# Reading a nanobody interface on an NAD(P)H-dependent oxidoreductase, one mutation at a time

The target is an NAD(P)H-dependent oxidoreductase from Pseudomonadota, and the binder is a nanobody. The site poses a mixed chemical problem. Its helices offer greasy side chains (target Met25, Leu33, Val163, Ile166) interspersed with acids (target Glu29, Asp167), while nearby loops add Asp157 and Glu161, and a strand contributes Tyr39. A binder must therefore cover hydrophobic surface without leaving those acids poorly matched.

Everything below, structures and outcomes alike, was computed, not measured in the laboratory. Residues are numbered sequentially along each chain, not by an antibody scheme.

Target sequence: MSRKLRLLGISGSLRENSYSTALLMALSEATTLEADYEYADIGSLPHFNQDLYVDPLMDSVQKIRDQIAVADGIVISSPEYNHGIPGVLKNALDWASRPHNNSPLRDKPVLILTSSPAFTGGVRAQYQIREALVSALARPVNTPEIVIGNIGTKIVDGQFEDVAAIDFAVAAFKRMSDEINGIS

Starting nanobody: QVQLVETGGGLVQPGGSLRLSCAASGFTFSIRRMGWARQVPGKGLEWVSYISKGGTEYYQDSVKGRFTISRDNAKSTVYLQMNSLKPEDTAVYYCATLSFNKEPKRMTISWGQGTQVTVSS

Modelled complex:
């Protein structure tokens, strides 16, 4: 059996019963034979402040940076708030992107899923997240954008259950897995 | 502790049928996603089918239309009805359930012991 990937899942929402968390969990479940998932706690992070970027780092900051450093890849599942990247997610990326050009995000493959109750599925957040990752020298996976519109209709008892959307997300996961393993 | 016990495997001719059963204990069955994976000789594990707590069924392409997953929450049992069996379905079949651990925040799989299914003329 092939070695499992070590993946870090990051939900861009802190809400109990978050749609973005449900989507992340559905992908995680569908791919558990290929990957071991750990999940970040971005809600525990302080607001980014350069004055606080001192040794030793606060425990919550150090923990997420360590999780990123050891991961083979990252899966971000995010809502779109006010036409963009949620503040808590941007804050996590701000902490994780230090030091400049040599952060744990450098060269890290990242798969991005966005979703929204609207038909547009968080497409604006997709590009903002991608731009922030590129600025940090991460490697957003080259795959068709995973943009899930009308996500509320795809949740049954707190679980994301749209089979076609899950299959689409799994195909993107396989693309990330191939990139991590050096297969084109 | 989670326990999953598979039964119903065996030897069958191509075109035949088998019904696998998985008796579960040690957790709240009715709220858990349940599934079947298989270990094909010379290949890794692959998901065959899984079923959500709400009854939504997922199948890999190679078994769609031939296999049916179901659950009986009153008996804490998940089933896999396998029809029109082919030699390439030969594998050890494992019952599985997924759990989310809070410390560390991690998803894990609990497995049964497996049951052999052999499709041979």
């Amino acid at each position: 059996m092939s070695r499992k990937l070590r993946l870090l899942g990051i939900s861009g929402s802190l809400r109990e019963n978050s749609y973005s968390t449900a989507l992340l969990m559905a992908l995680s479940e569908a791919t558990t034979l290929e990957a071991d998932y750990e999940y970040a706690d971005i809600g525990s992070l302080p607001h980014f402040n350069q004055d606080l970027y001192v040794d030793p780092l606060m425990d919550s900051v150090q923990k997420i940076r360590d999780q990123i450093a050891v991961a083979d890849g990252i899966v971000i599942s995010s809502p779109e708030y006010n036409h963009g990247i949620p503040g808590v997610l941007k804050n996590a990326l701000d902490w994780a992107s230090r030091p400049h050009n040599n952060s744990p995000l450098r060269d890290k493959p990242v798969l991005i899923l966005t979703s929204s109750p609207a038909f547009t599925g968080g497409v604006r957040a997709q590009y903002q997240i991608r731009e922030a990752l590129v600025s940090a020298l991460a490697r957003p996976v080259n795959t068709p954008e995973i943009v899930i519109g009308n996500i509320g209709t795809k949740i049954v008892d707190g679980q994301f259950e749209d089979v076609a959307a899950i299959d689409f997300a799994v195909a993107a996961f396989k693309r990330m897995s191939d990139e991590i393993n050096g297969i084109s | 502790q989670v326990q999953l016990v598979e039964t119903g495997g065996g030897l069958v001719q191509p075109g035949g049928s088998l019904r696998l059963s998985c008796a579960a204990s040690g957790f709240t069955f009715s709220i858990r996603r349940m599934g079947w994976a298989r270990q094909v000789p010379g290949k890794g594990l692959e998901w065959v089918s899984y079923i959500s707590k709400g009854g939504t069924e997922y199948y890999q392409d190679s078994v769609k239309g031939r296999f049916t997953i179901s659950r009986d929450n009153a008996k804490s049992t998940v089933y896999l009805q396998m029809n029109s069996l082919k030699p390439e379905d030969t594998a050890v079949y494992y019952c599985a359930t997924l759990s989310f651990n809070k410390e560390p925040k991690r998803m894990t799989i609990s497995w049964g012991q497996g049951t052999q299914v052999t499709v041979s003329s």

In the starting model, binder Arg33 (CDR1) formed a salt bridge with target Glu29. CDR2 reached the loop around Glu161, and CDR3 lay over the first helix and Tyr39. Each variant below was built on the best design so far.

## Met107→Phe

Grafting Met107→Phe onto the starting design was predicted to improve its grip on the target. Met107, in CDR3, had rested on target Ser28 and Glu29. Phe107 kept both contacts and added Met25 and Thr32, while binder Trp47 gained a hydrogen bond to Thr32. A plausible reason is that the aromatic ring covered more of the helix than the thinner methionine did. Phe107 was carried forward.

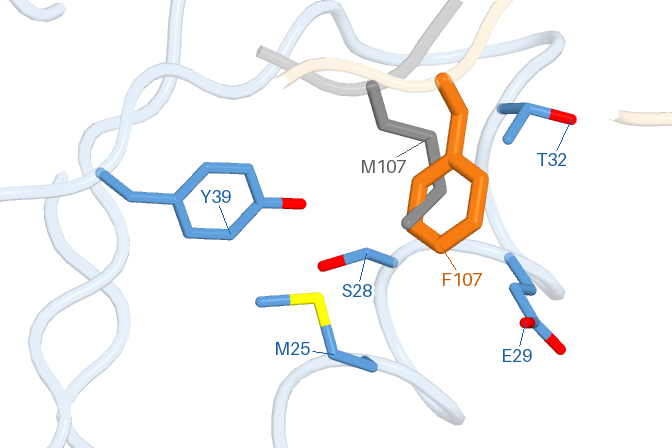
Met107→Phe in close-up, with the old side chain in gray, the new one in orange and target residues Met25, Ser28, Glu29, Thr32 and Tyr39 in blue. Each close-up shows one of several predicted models, with close polar atoms joined by dashes; the description keeps to bonds found in a majority of the models.

## Tyr58→Pro

With Tyr58→Pro, the binder was predicted to grip the target far worse. Tyr58 sits in CDR2, where its ring had lain against target Asp167. The model could not place the proline variant reliably, so its new contacts cannot be read. Proline is small, rigid and not aromatic, and probably could not replace what tyrosine supplied. The best design so far kept Tyr58.

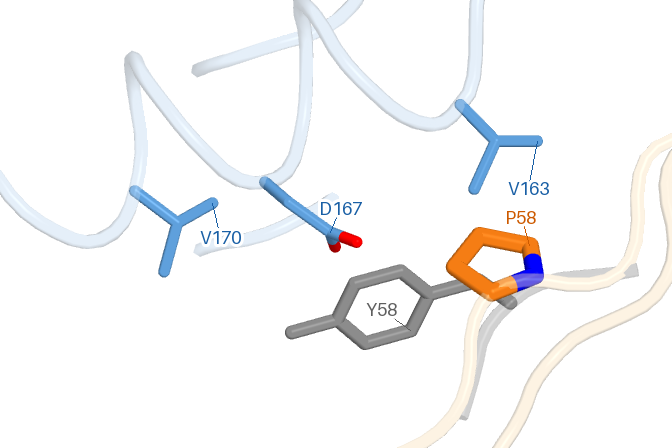
Tyr58→Pro laid onto the earlier design's pose, near target Val163, Asp167 and Val170.

## Ile109→Leu

The Ile109→Leu variant was predicted to bind the target more loosely. Ile109, in CDR3, had sat against target Thr32. Leu109 lost that contact and made only a marginal one with Leu33, and the neighboring Phe107 also let go of Thr32. Leucine is as greasy as isoleucine but branches differently, so side-chain shape, rather than polarity, seems the likelier issue. Ile109 stayed.

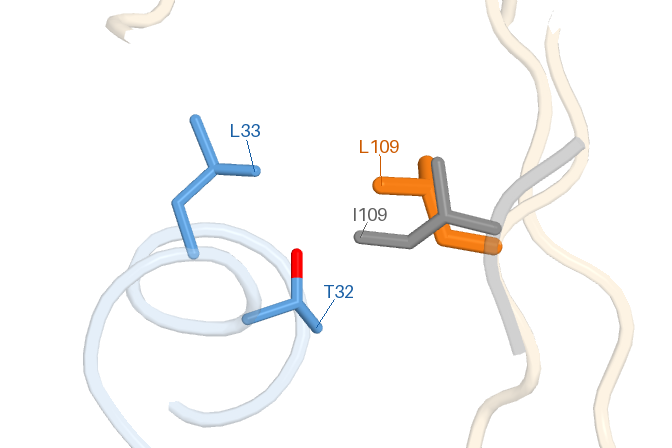
Ile109→Leu beside target Thr32 and Leu33.

## Ser52→Thr

In the Ser52→Thr variant, the binder's predicted hold on the target was essentially unchanged. Ser52, in CDR2, had hydrogen-bonded to target Glu161. Thr52 kept that bond, and its extra methyl group brought it into closer contact with the same glutamate. The added contact apparently counted for little on its own. The mutation was not carried forward at this point.

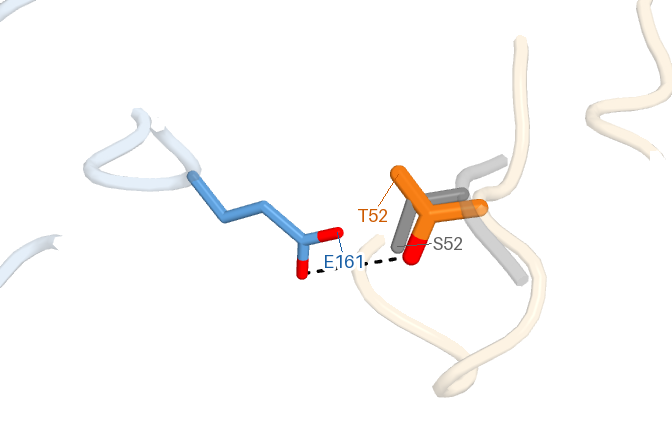
Ser52→Thr facing target Glu161.

## Arg33→Gln + Leu98→His + Ile109→Asp

The model output for Arg33→Gln + Leu98→His + Ile109→Asp showed severely impaired binding to the target. Before the change, Arg33 paired with target Glu29, Leu98 covered Glu29 and Thr32, and Ile109 touched Thr32. No trustworthy placement emerged afterward. Uncharged glutamine cannot form arginine's salt bridge, which may have contributed, but the three mutations came together and their shares cannot be separated. None was kept.

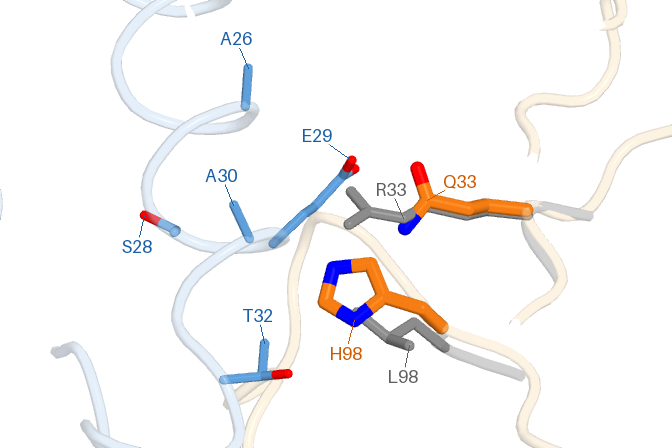
Arg33→Gln and Leu98→His laid onto the earlier design's pose, near target Ala26, Ser28, Glu29, Ala30 and Thr32.

## Lys105→Trp

Bearing the Lys105→Trp substitution, the binder was predicted to bind the target far less strongly. Lys105, in CDR3, had lain along target Tyr39. An aromatic partner for a tyrosine sounds reasonable, yet the model gave no dependable pose. Tryptophan is bulkier and lacks lysine's positive charge; either difference could matter. Lys105 remained in place.

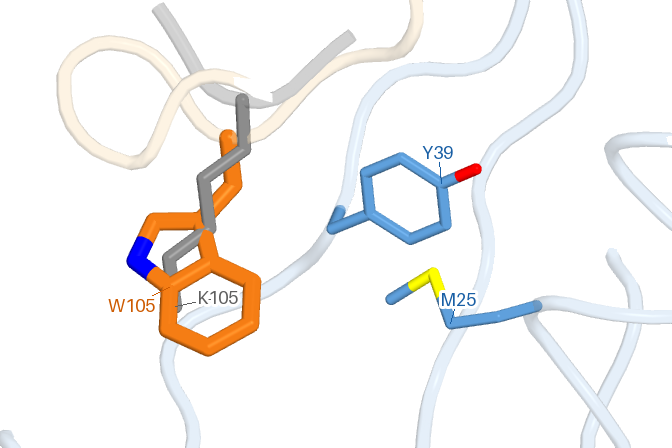
Lys105→Trp near target Met25 and Tyr39.

## Tyr50→Ile + Lys53→Ser + Glu57→Leu

Grafting Tyr50→Ile + Lys53→Ser + Glu57→Leu onto the best design so far was predicted to loosen its grip on the target. All three positions are in CDR2. Tyr50 had covered target Ala30, whereas Ile50 only grazed Ala30 and Glu29. Ser53, like Lys53, made slight contact with the Asp157 loop. Leu57 gained a contact with Ile166, and Arg33 gained a hydrogen bond to Gln159, but Leu98 and Ile109 both lost Thr32. The smaller, non-aromatic Ile50 may have cost some coverage, though the variant does not isolate it. The best design so far stood.

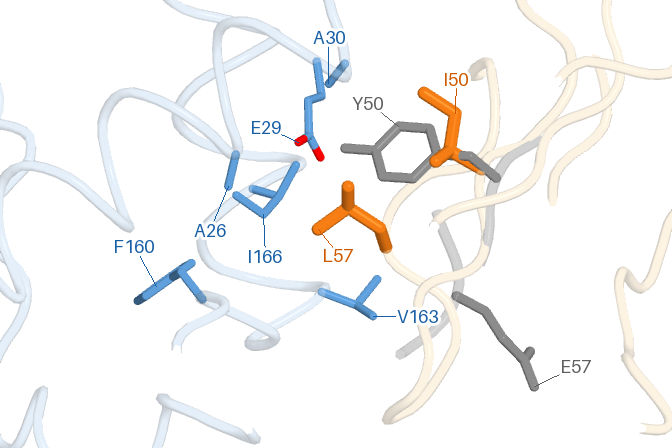
Tyr50→Ile and Glu57→Leu, with the old binder laid onto the new pose, near target Ala26, Glu29, Ala30, Phe160, Val163 and Ile166.

## Ser52→Thr + Thr56→Lys + Leu98→Ser

With Ser52→Thr + Thr56→Lys + Leu98→Ser, the binder was predicted to grip the target better. Thr52 again combined a hydrogen bond to target Glu161 with closer contact. Lys56 gave up threonine's hydrogen bond to Glu161 but touched both Glu161 and Val163. In CDR3, Ser98 exchanged leucine's contact with Thr32 for a hydrogen bond to Glu29. The backbone of Gly54 also gained a hydrogen bond to Glu161, while Trp47 lost its bond to Thr32.

A polar serine suits an acidic neighbor better than leucine does, which may be part of the gain. Ser52→Thr had been neutral alone, but the other two were not separated. All three mutations were carried forward.

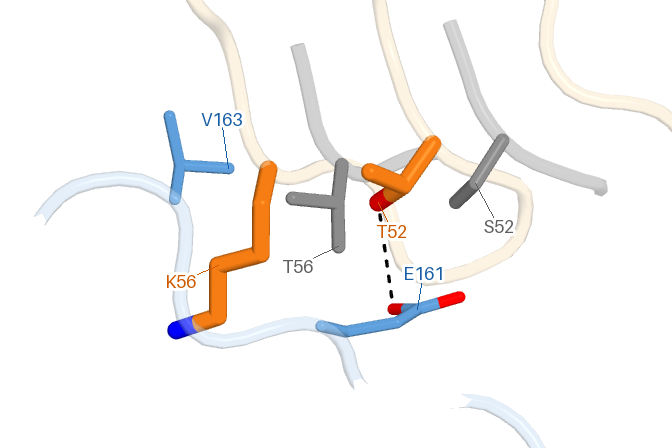
Ser52→Thr and Thr56→Lys around target Glu161 and Val163.

## Arg33→Asn + Lys105→Ile + Ile109→Asn

The Arg33→Asn + Lys105→Ile + Ile109→Asn variant was predicted to bind the target much more loosely. Arg33 had lain against target Glu29, Lys105 against Tyr39 and Ile109 against Thr32. The variant had no reliable pose. Two positive charges were lost near an acidic site, a likely handicap, but the damage cannot be assigned to any one mutation. All three were dropped.

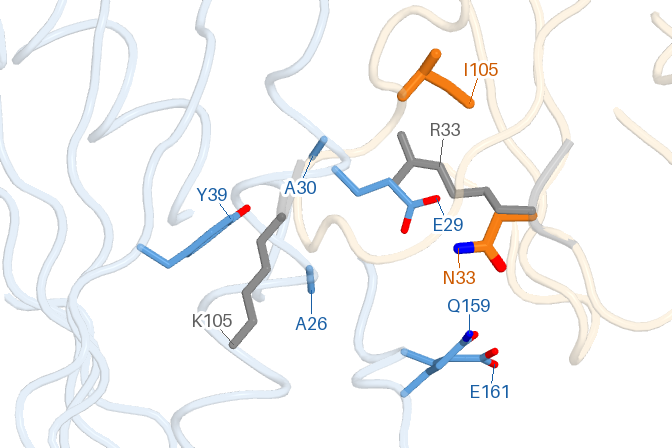
Arg33→Asn and Lys105→Ile laid onto the earlier design's pose, near target Ala26, Glu29, Ala30, Tyr39, Gln159 and Glu161.

## Arg33→Tyr + Lys53→Leu + Ile109→Thr

In the Arg33→Tyr + Lys53→Leu + Ile109→Thr variant, the binder's predicted hold on the target was far weaker. Beforehand, Arg33 contacted target Glu29, Lys53 formed a salt bridge with Asp157 while touching Gln159, and Ile109 met Thr32. Again the model settled on no credible arrangement. Neither tyrosine nor leucine carries the positive charge it replaced, which probably hurt, although the mutations were not tested apart. The best design so far was unchanged.

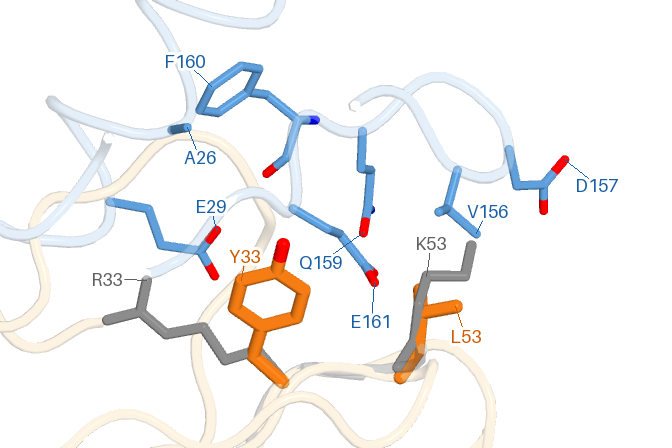
Arg33→Tyr and Lys53→Leu laid onto the earlier design's pose, near target Ala26, Glu29, Val156, Asp157, Gln159, Phe160 and Glu161.

## Ser98→Gly

The model output for Ser98→Gly showed severely impaired binding to the target. Ser98 had hydrogen-bonded to target Glu29 and rested against it. Glycine has no side chain with which to do either, and the pose became unreliable. Losing that polar group is the simplest explanation, though one hydrogen bond seems a modest cause for so large a drop. Ser98 was retained.

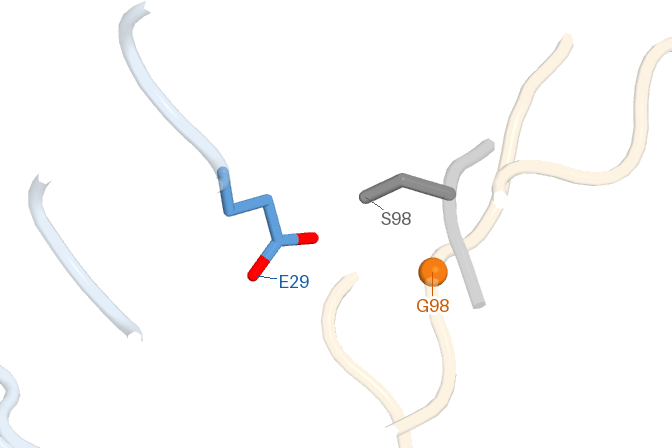
Ser98→Gly at target Glu29.

## Lys105→Trp, on the updated design

Bearing the Lys105→Trp substitution, the updated binder was predicted to bind the target far less strongly. This time the pose was readable. Trp105 touched target Tyr39 and Asp41, and the Arg33 side chain gained a hydrogen bond to the backbone of Phe160, while Phe107 lost Met25. The contacts alone do not account for so large a loss. Placing an uncharged ring beside an aspartate may be part of it. Lys105 stayed.

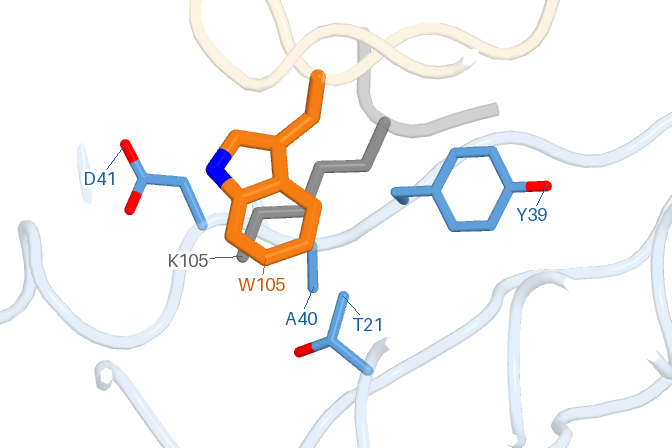
Lys105→Trp, with the old binder laid onto the new pose, near target Thr21, Tyr39, Ala40 and Asp41.

## Lys56→Thr + Tyr58→Arg + Lys105→Arg

Grafting Lys56→Thr + Tyr58→Arg + Lys105→Arg onto the best design so far was predicted to improve its grip on the target. Thr56, a return to the starting residue, restored the hydrogen bond to target Glu161. Arg58 kept tyrosine's contact with Val163, added Ile166 and formed a salt bridge with Asp167. Arg105 still lay on Tyr39. Trp47 regained its hydrogen bond to Thr32, while Gly54 lost its backbone bond to Glu161.

The new charge pairing at Asp167 is an attractive explanation, but the variant does not isolate it. All three mutations were carried forward.

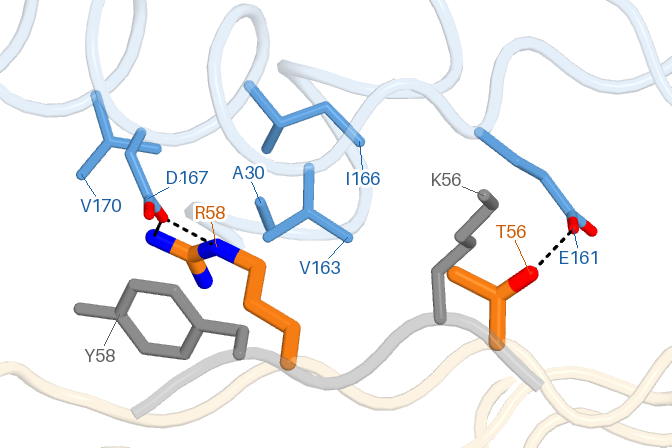
Lys56→Thr and Tyr58→Arg near target Ala30, Glu161, Val163, Ile166, Asp167 and Val170.

## Tyr50→Ile + Ser98→Arg + Phe100→His

With Tyr50→Ile + Ser98→Arg + Phe100→His, the binder was predicted to grip the target far worse. Tyr50 had only brushed target Ile166, but Ser98 held its hydrogen bond to Glu29, and Phe100, in CDR3, covered Met25 and Tyr39. No dependable pose remained. Histidine is more polar than phenylalanine and may suit that greasy contact poorly, but the three effects are entangled. None was kept.

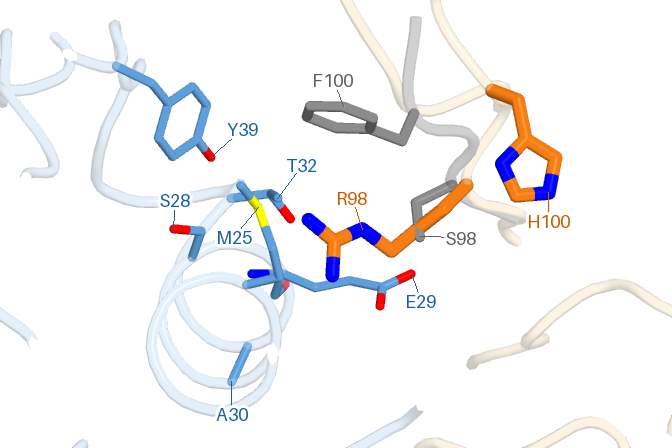
Ser98→Arg and Phe100→His laid onto the earlier design's pose, near target Met25, Ser28, Glu29, Ala30, Thr32 and Tyr39.

## Phe100→Asn

The Phe100→Asn variant was predicted to bind the target much more loosely. Here the position was tested alone. Phe100 had covered target Met25 and Tyr39; with asparagine, the model found no reliable pose. A small polar side chain probably cannot replace an aromatic ring against those two residues. Phe100 was kept.

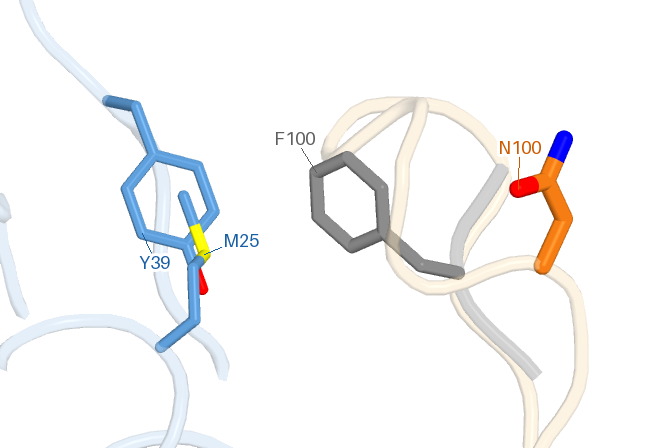
Phe100→Asn laid onto the earlier design's pose, near target Met25 and Tyr39.

## The overall best design

The best design overall was the one that gained Thr56, Arg58 and Arg105. It differs from the starting nanobody by Ser52→Thr, Tyr58→Arg, Leu98→Ser, Lys105→Arg and Met107→Phe, and was predicted to bind far more strongly.

Final nanobody: QVQLVETGGGLVQPGGSLRLSCAASGFTFSIRRMGWARQVPGKGLEWVSYITKGGTERYQDSVKGRFTISRDNAKSTVYLQMNSLKPEDTAVYYCATSSFNKEPRRFTISWGQGTQVTVSS

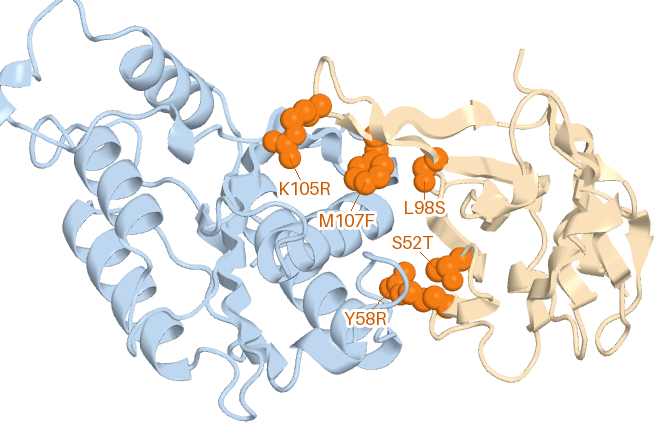
The whole final complex, with the target in pale blue, the binder in pale orange and the side chains that differ from the start as orange spheres.

## What this target wants from a binder

The predictions favor a greasy CDR3 core flanked by polar and positive groups. Against target Met25 and Tyr39, position 100 needs an aromatic ring: asparagine alone was predicted to be very damaging. Position 107 also favors phenylalanine, which reaches along the helix from Met25 to Thr32. Position 109 favors isoleucine; even leucine was predicted to be worse, and the polar replacements appeared only in failed combinations.

Around the acids, the predictions favor matching charge or hydrogen bonding. Arg33 pairs with Glu29, and every combination that replaced it failed, though it was never tested alone. Serine at 98 suits the same glutamate, and glycine there is best avoided. In CDR2, threonine at 52 and 56 serves Glu161, Lys53 faces Asp157, and Arg58 can pair with Asp167, as does the unchanged framework residue Lys64. Proline at 58 is one to avoid.

At position 105, beside Tyr39, lysine and arginine both appear in good designs, whereas tryptophan was predicted to fail on two backgrounds. The benefits of Ser98, Arg58 and Arg105 each arose in combinations, so their individual shares remain open.